Mutating a nanobody against orotate phosphoribosyltransferase

The target was a bacterial orotate phosphoribosyltransferase: MQNERQKLFELLFERSFLYRPEGFRLASGKISPYYLDCKKTTLCAEALPLIGKLMWQEVKNFTPEAVGGLTLGADPLVSAVCFQAGLEGTPLEGFIVRKEAKGHGTQNFIEGAVKKGMKAVILEDVVTTGGSSLKAVSRARDAGLEVLAVVALVDREEGGLEAIKAQGLSLISLFTINEFLDRLNG

The starting nanobody, numbered sequentially along its chain, was: QVQLQESGGGLVQPGGSLRLSCAASGLTRDVLFMSWYRQAPGKERELVATTDANSGGTQYADSVKGRFTISRDNAKNTVSLQMNSLKPEDTAVYYCNLIEDGADDVDRYWGQGTQVTVSS

Co-folded model of the target and the binder:
């Protein structure tokens, strides 16, 4: 676990983390000296088994019946965690939260075979202000799921923890932005 | 353009009650959450209560549990906060907050605030 965590961190640092002294313009209009695109790692064959193992170890502590999250960041995570649970013989349903409903009359934001009353954990690649997490939580609850927690690869520490806690949920992250900033200096 | 209008604030004695209301207008997408926050002088804004617009689930700050009740009134996009057994530490500006679904993220809106003062 320690070696696998460090290996995943280095992959994220090399493939997903960018630093520029002049900065990146964020959607908020603010300038940040770093940028983090986890999809460059979560869609990588070398990283995916590590993601599945490490995220499943955190997720399993909540004894969920389902895992899911907002498309597209969550999609590879859901598959990797479900794959790992499958290797261990643990039942688990995966689901994906759509950005828009897929129909009319009986609107549905959920892809997958989850059922009302299932206990679920929400997966995220990056938590910033918590917006995507809140969206996934709301849609999962609307579908009748009991959301237990949010588990993320990286927390950027930009208010997401507070936003998620406001909904009575824990946020567990494998990494924080400070680890990447420390690595940059070391 | 989404607008939030709070009402119901005022001066009340300790042990008294107030009911805050917040009406939302200009919504173009689904409401995900409606919440009340408060900010006392010299302190950071803190969550008081929130409700999930679809499931109806509620969460409360520990300091207000059992005394305050968040609810959606008869109007779909109106949220109320019933505040009972008020204490001097409940003195603050109370803000309505609404989280609307967005394309990739959410949109957050704040009201202008309503003053609640608990003093003998």
């Amino acid at each position: 676990m320690q070696n696998e965590r460090q290996k995943l961190f280095e992959l994220l640092f090399e493939r997903s983390f960018l630093y520029r002294p002049e900065g990146f313009r964020l959607a908020s209009g603010k300038i940040s000296p770093y940028y983090l695109d986890c999809k460059k790692t979560t869609l990588c064959a070398e990283a995916l088994p590590l993601i599945g193992k490490l995220m499943w170890q955190e997720v399993k502590n909540f004894t969920p019946e389902a895992v899911g999250g907002l498309t597209l960041g969550a999609d590879p995570l859901v598959s990797a965690v479900c794959f790992q649970a499958g290797l261990e013989g643990t039942p688990l349903e995966g689901f994906i939260v759509r950005k828009e409903a897929k129909g009319h009359g009986t609107q549905n934001f959920i892809e997958g075979a989850v059922k009302k009353g299932m206990k679920a954990v929400i997966l995220e690649d990056v938590v910033t202000t918590g917006g995507s997490s809140l969206k996934a939580v709301s849609r999962a609850r609307d579908a009748g799921l009991e959301v237990l927690a949010v588990v993320a690869l990286v927390d950027r520490e930009e208010g997401g923890l507070e936003a998620i806690k406001a909904q009575g949920l824990s946020l567990i992250s494998l990494f924080t932005i400070n680890e990447f900033l420390d690595r940059l200096n070391g | 353009q989404v607008q939030l209008q709070e009402s119901g604030g005022g001066l009340v004695q300790p042990g008294g009650s107030l009911r805050l209301s917040c009406a939302a207008s200009g919504l173009t997408r689904d409401v995900l959450f409606m919440s009340w926050y408060r900010q006392a002088p010299g302190k950071e804004r803190e969550l008081v209560a929130t409700t999930d617009a679809n499931s109806g689930g509620t969460q409360y700050a520990d300091s207000v549990k059992g005394r305050f009740t968040i609810s959606r009134d008869n109007a779909k996009n109106t949220v109320s906060l019933q505040m009972n057994s008020l204490k001097p530490e409940d003195t603050a500006v109370y803000y309505c907050n609404l989280i609307e679904d967005g394309a990739d993220d959410v949109d957050r809106y704040w009201g202008q605030g309503t003053q609640v003062t608990v003093s003998s």

All structures here, and every gain, loss or lack of effect, are computational estimates rather than measurements.

The first step combined D30Q, D52E, Q59T and D104Y, and was predicted to diminish binding sharply. In the starting design, the nanobody's D30, D52 and D104 formed salt bridges with the target's R139, R141 and K99, respectively, while its Q59 rested against Q167 and G168. The variant could not be placed reliably. Removing two acids that faced basic residues may have been costly, but no single mutation could be blamed. The starting design remained the reference, the best design so far.

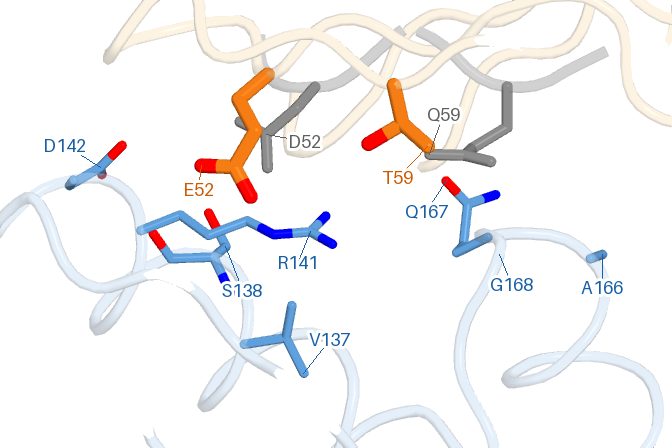
D52E and Q59T near the target's R141, D142 and Q167, with old side chains in gray, new ones in orange and target residues in blue. Only one of the repeated predictions is pictured each time, with dashes for its possible hydrogen bonds; the discussion ignores those that don't recur across predictions.

Next came V106K in CDR3, which was predicted to destabilize the complex severely. The valine had lain against the target's G131 and K135, and with lysine there was no dependable binding geometry. A long, positive side chain probably suited neither the close approach to a glycine nor the neighboring charge of K135. Valine was kept.

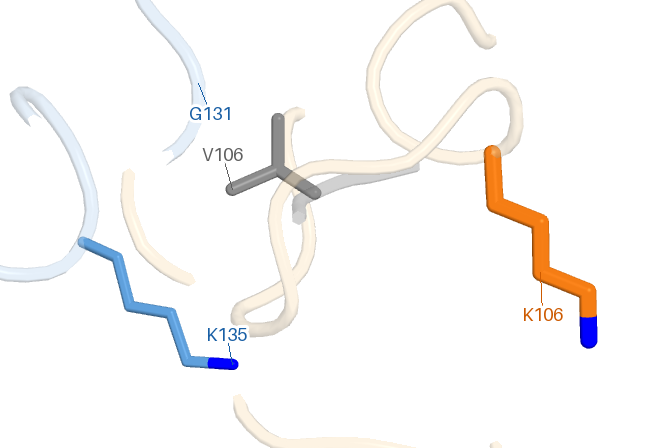
V106K laid onto the earlier design's pose, beside the target's G131 and K135.

With D52Y in CDR2, predicted binding was greatly diminished. The aspartate had paired with the target's R141, whereas the tyrosine variant found no convincing position on the target. Tyrosine removed a charge and added a large ring, and this step alone could not say which mattered. The reference was unchanged.

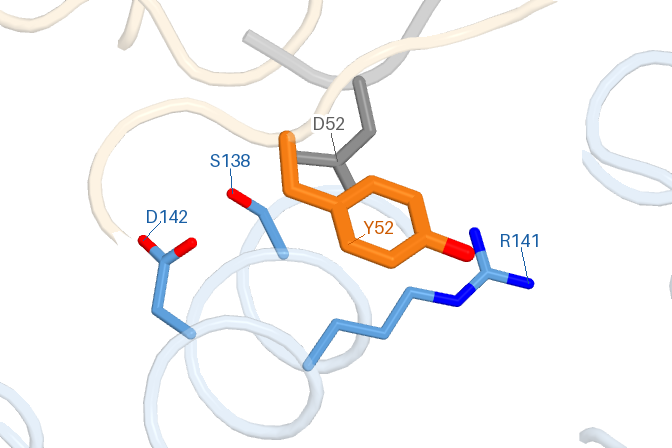
D52Y with the target's S138, R141 and D142.

A103F, in CDR3, left the predicted stability of the complex essentially unchanged. The alanine had hydrogen-bonded to the target's K135 through its backbone. Phenylalanine preserved that bond and also leaned on the target's K99 and E100, but a ring against these flexible, charged residues apparently added little. It was not carried forward.

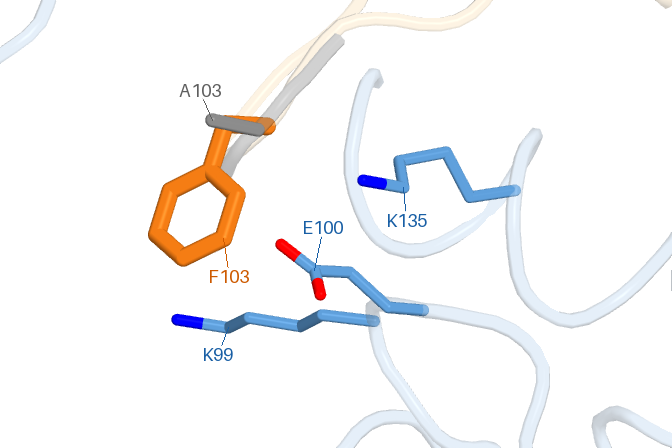
A103F with the target's K99, E100 and K135.

The following step, D101E, was predicted to destabilize the complex strongly. The CDR3 aspartate had formed salt bridges with both K135 and R139 of the target, and the glutamate variant could not be modelled in a trustworthy arrangement. Since the charge was the same, the likely problem was reach: one extra methylene could move the carboxylate off the spot where it served both partners. Aspartate stayed.

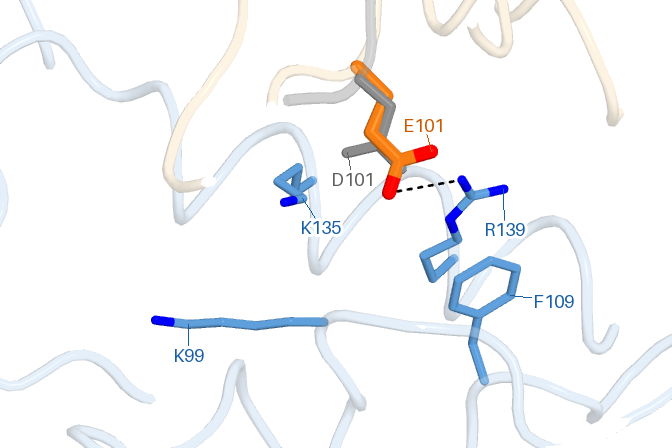
D101E among the target's K99, F109, K135 and R139.

N54E, in CDR2, was predicted to diminish binding. Asparagine and glutamate both sat against the target's D142, so the contact survived, but it now brought two acids together. Repulsion was a reasonable explanation, and the mutation was dropped.

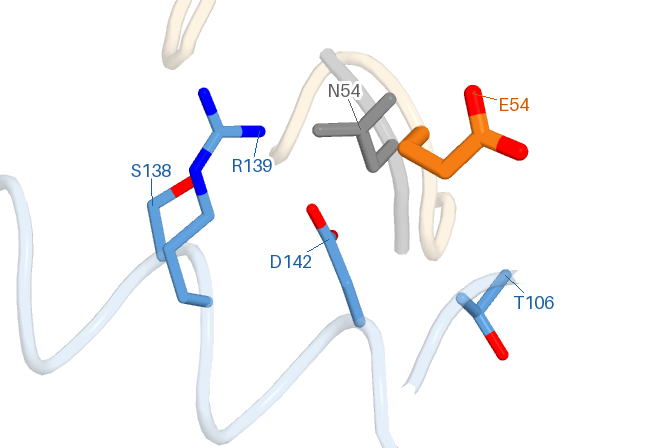
N54E near the target's S138, R139 and D142.

For V106P, the prediction was a large destabilization of the complex. The valine's fit against the target's G131 and K135 gave way to an uncertain placement of the whole nanobody. Proline is small and nonpolar too, but it restricts the backbone and lacks an amide hydrogen. Taken with lysine, it suggested that this site needed a compact side chain on an undistorted loop. The reference kept its valine.

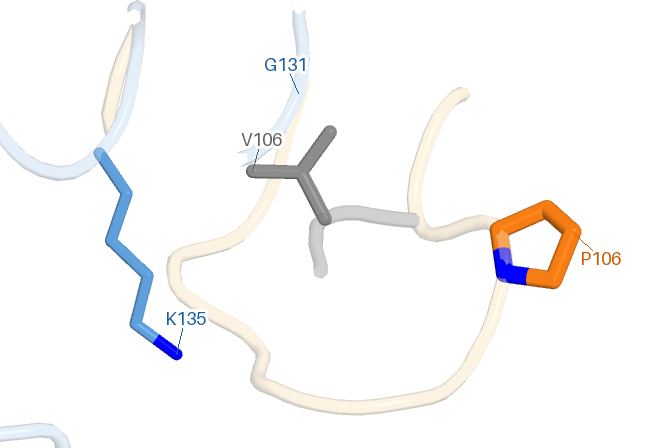
V106P superimposed on the earlier design's pose, with the target's G131 and K135.

A53R, in CDR2, was predicted to boost binding. The alanine had made no lasting contact, while the arginine lay against the target's D142 and formed a salt bridge with it. That pairing plausibly outweighed the arginine's closeness to the like charge of the target's R139. Elsewhere, the nanobody's R29 gained a salt bridge with the target's E100, and its N54 eased away from D142. This variant became the reference.

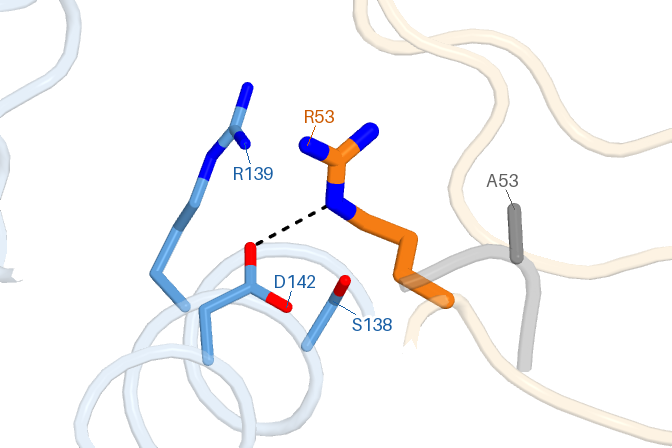
A53R with the target's S138, R139 and D142.

On that background, T50Q, N54D, G102N and D104G together were predicted to diminish binding drastically. In the reference, the nanobody's T50 hydrogen-bonded to the target's Q167, its G102 backbone bonded to K135, its D104 paired with K99, and its N54 only grazed R141 and D142. The variant had no credible pose. It gave up a salt bridge and again put an acid near D142, but the individual effects could not be separated, and none of these mutations was kept.

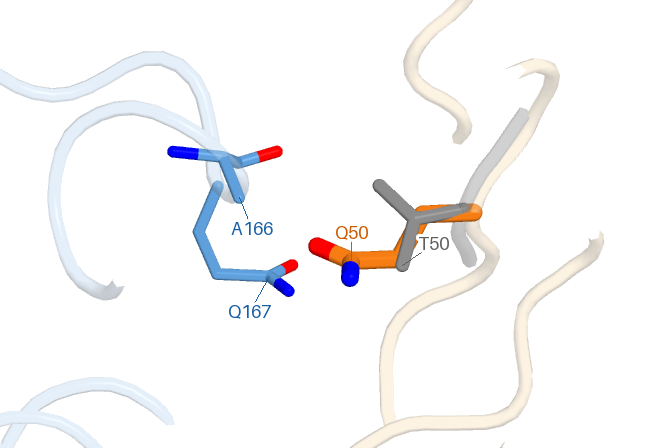
T50Q laid onto the earlier design's pose, near the target's A166 and Q167.

Another step brought in R29Y, L32D, D101Q and D105L, and was predicted to destabilize the complex greatly. The nanobody's R29 had paired with the target's E100, and its D101 with K135 and R139. Its L32 had rested on K135 and S138, with D105 brushing T129, G131, S132 and K135. No reliable structure of the complex emerged. The lost charge pairs or the acid replacing a hydrophobic contact could have been responsible. The A53R design remained the reference.

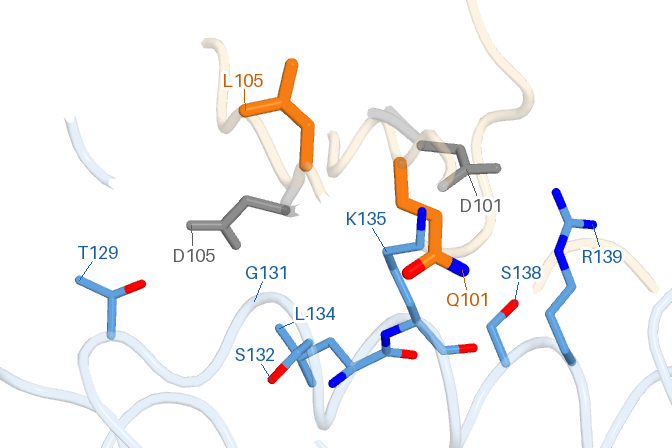
D105L and D101Q overlaid on the earlier design's pose, near the target's T129, G131, K135 and R139.

F33N, in CDR1, was predicted to diminish binding steeply. The phenylalanine had covered the target's L134, S138 and Q167, and with asparagine the nanobody's position was no longer well defined. A small amide presumably could not replace the broad nonpolar face that the ring offered to this helical surface. Phenylalanine was retained.

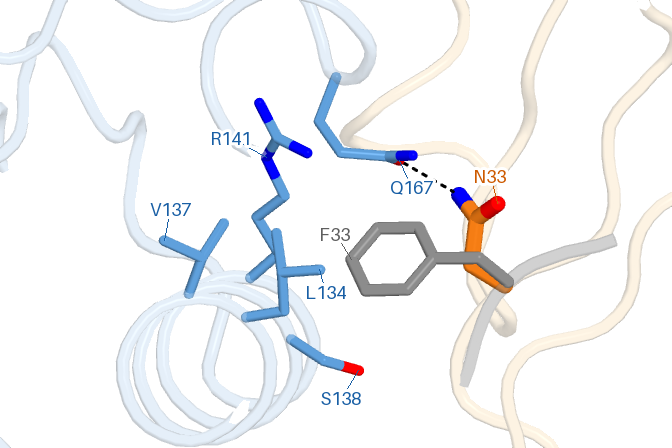
F33N with the target's L134, V137, S138, R141 and Q167.

A103P made no appreciable difference to predicted binding. The alanine's backbone hydrogen bond to the target's K135 disappeared, and proline only skimmed K99 and K135. The nanobody's R53 also lost its packing against the target's D142. With alanine, phenylalanine and proline behaving alike, position 103 seemed permissive and its hydrogen bond dispensable. The reference stood.

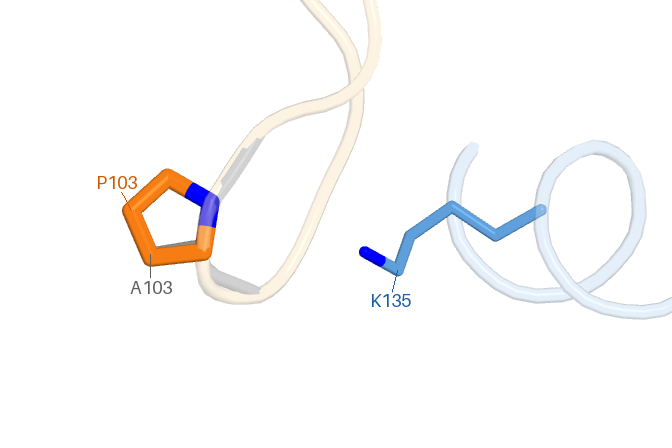
A103P beside the target's K135.

D52T was predicted to stabilize the complex. The aspartate's salt bridge with the target's R141 was replaced by threonine packing against S138 and R141 and hydrogen-bonding to D142. The charge was therefore not essential, which made bulk the likelier problem with tyrosine. A small hydroxyl-bearing residue could fit here and spare D142 an acidic neighbor.

The wider interface shifted as well. The nanobody's L32 gained a backbone hydrogen bond to the target's S138, its F33 reached V137, and its framework Y37 bonded to the backbone of A166. Its R29, L47 and Q59 lost their contacts with the target's E100, A166 and G168, respectively. The design carrying A53R and D52T became the reference.

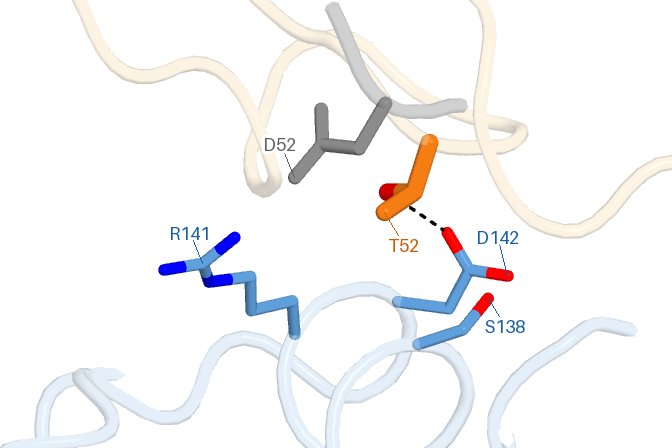
D52T with the target's S138, R141 and D142.

N54S was predicted to be about neutral for binding. In the new reference, the asparagine was back against the target's D142, hydrogen-bonding through both side chain and backbone. Serine kept the backbone bond to D142 and directed its hydroxyl to the backbone of R141. The exchange looked even, suggesting that either small, neutral polar residue could serve. Asparagine stayed.

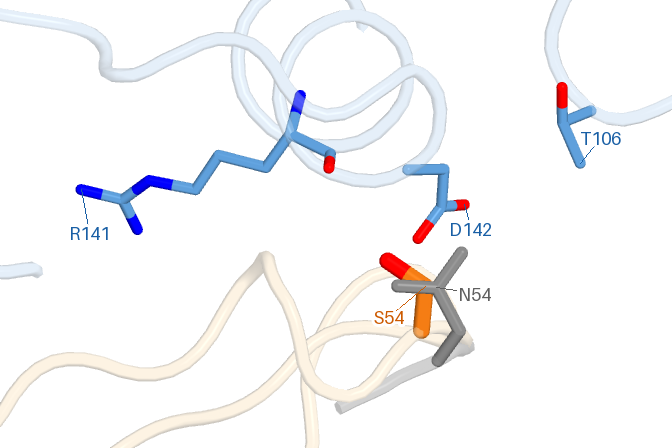
N54S with the target's T106, R141 and D142.

S55P, G56D, G102A and A103P, introduced together, were predicted to boost binding. Where the nanobody's G56 had hardly reached the target's R141, D56 formed a salt bridge with K116. Position 55 made no steady contact with either side chain, A102 preserved the backbone hydrogen bond to the target's K135, and position 103 remained in only glancing contact with K135. The nanobody's N54 lost its backbone bond to D142. The new charge pair may have helped, as may stiffer loops from adding prolines and replacing glycines. A103P had been neutral on an earlier reference and the others were never tested alone, so the credit stayed with the group. All four were carried forward.

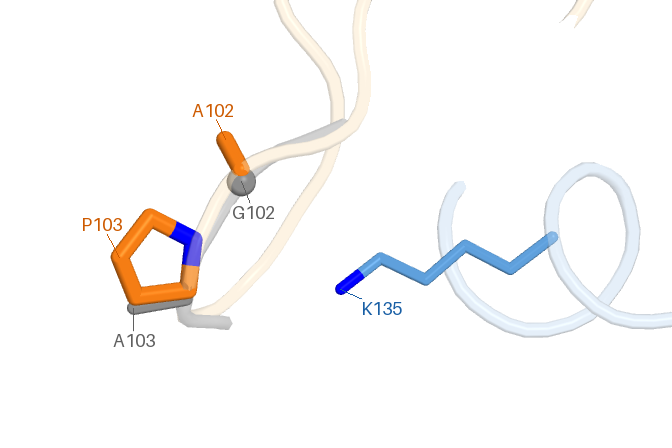
G102A and A103P beside the target's K135.

That variant was the best overall, with a confidently modelled interface and a large predicted boost in binding over the start. It carried D52T, A53R, S55P, G56D, G102A and A103P.

Its sequence was: QVQLQESGGGLVQPGGSLRLSCAASGLTRDVLFMSWYRQAPGKERELVATTTRNPDGTQYADSVKGRFTISRDNAKNTVSLQMNSLKPEDTAVYYCNLIEDAPDDVDRYWGQGTQVTVSS

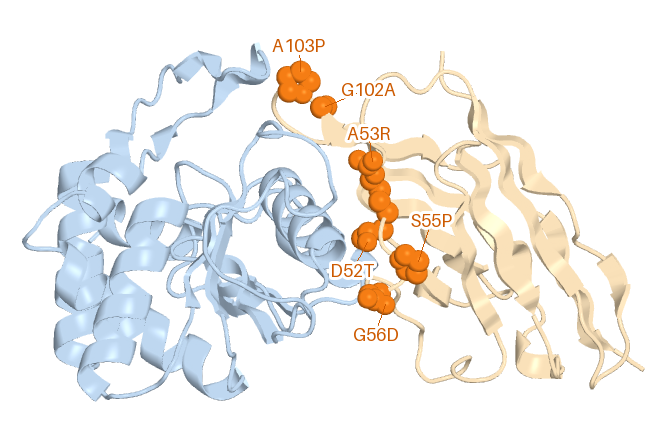
The whole final complex, with the target in pale blue, the nanobody in pale orange and side chains that differ from the start as orange spheres.

Overall, the predictions favored a binder that covered the target's helix from G131 to D142 and reached across to A166 and Q167. The positions least tolerant of the changes tried were the nanobody's F33, an aromatic ring over the target's L134, V137, S138 and Q167; D101, a short acid between K135 and R139; and V106, a compact nonpolar residue against G131 and K135. The nanobody's D30 added a salt bridge to R139, L32 rested on K135 and S138, and Y37 and T50 hydrogen-bonded to Q167, although none of these was tested alone.

Around the target's R141 and D142, the predictions favored a small hydroxyl-bearing residue at nanobody position 52, arginine at 53 and a small, neutral polar residue at 54. An acid at 56 facing the target's K116 was helpful at least as part of a group, and position 103 accepted varied side chains. They argued against a bulky ring at 52, an acid at 54, a small polar replacement for F33, a longer acid at 101, and lysine or proline at 106.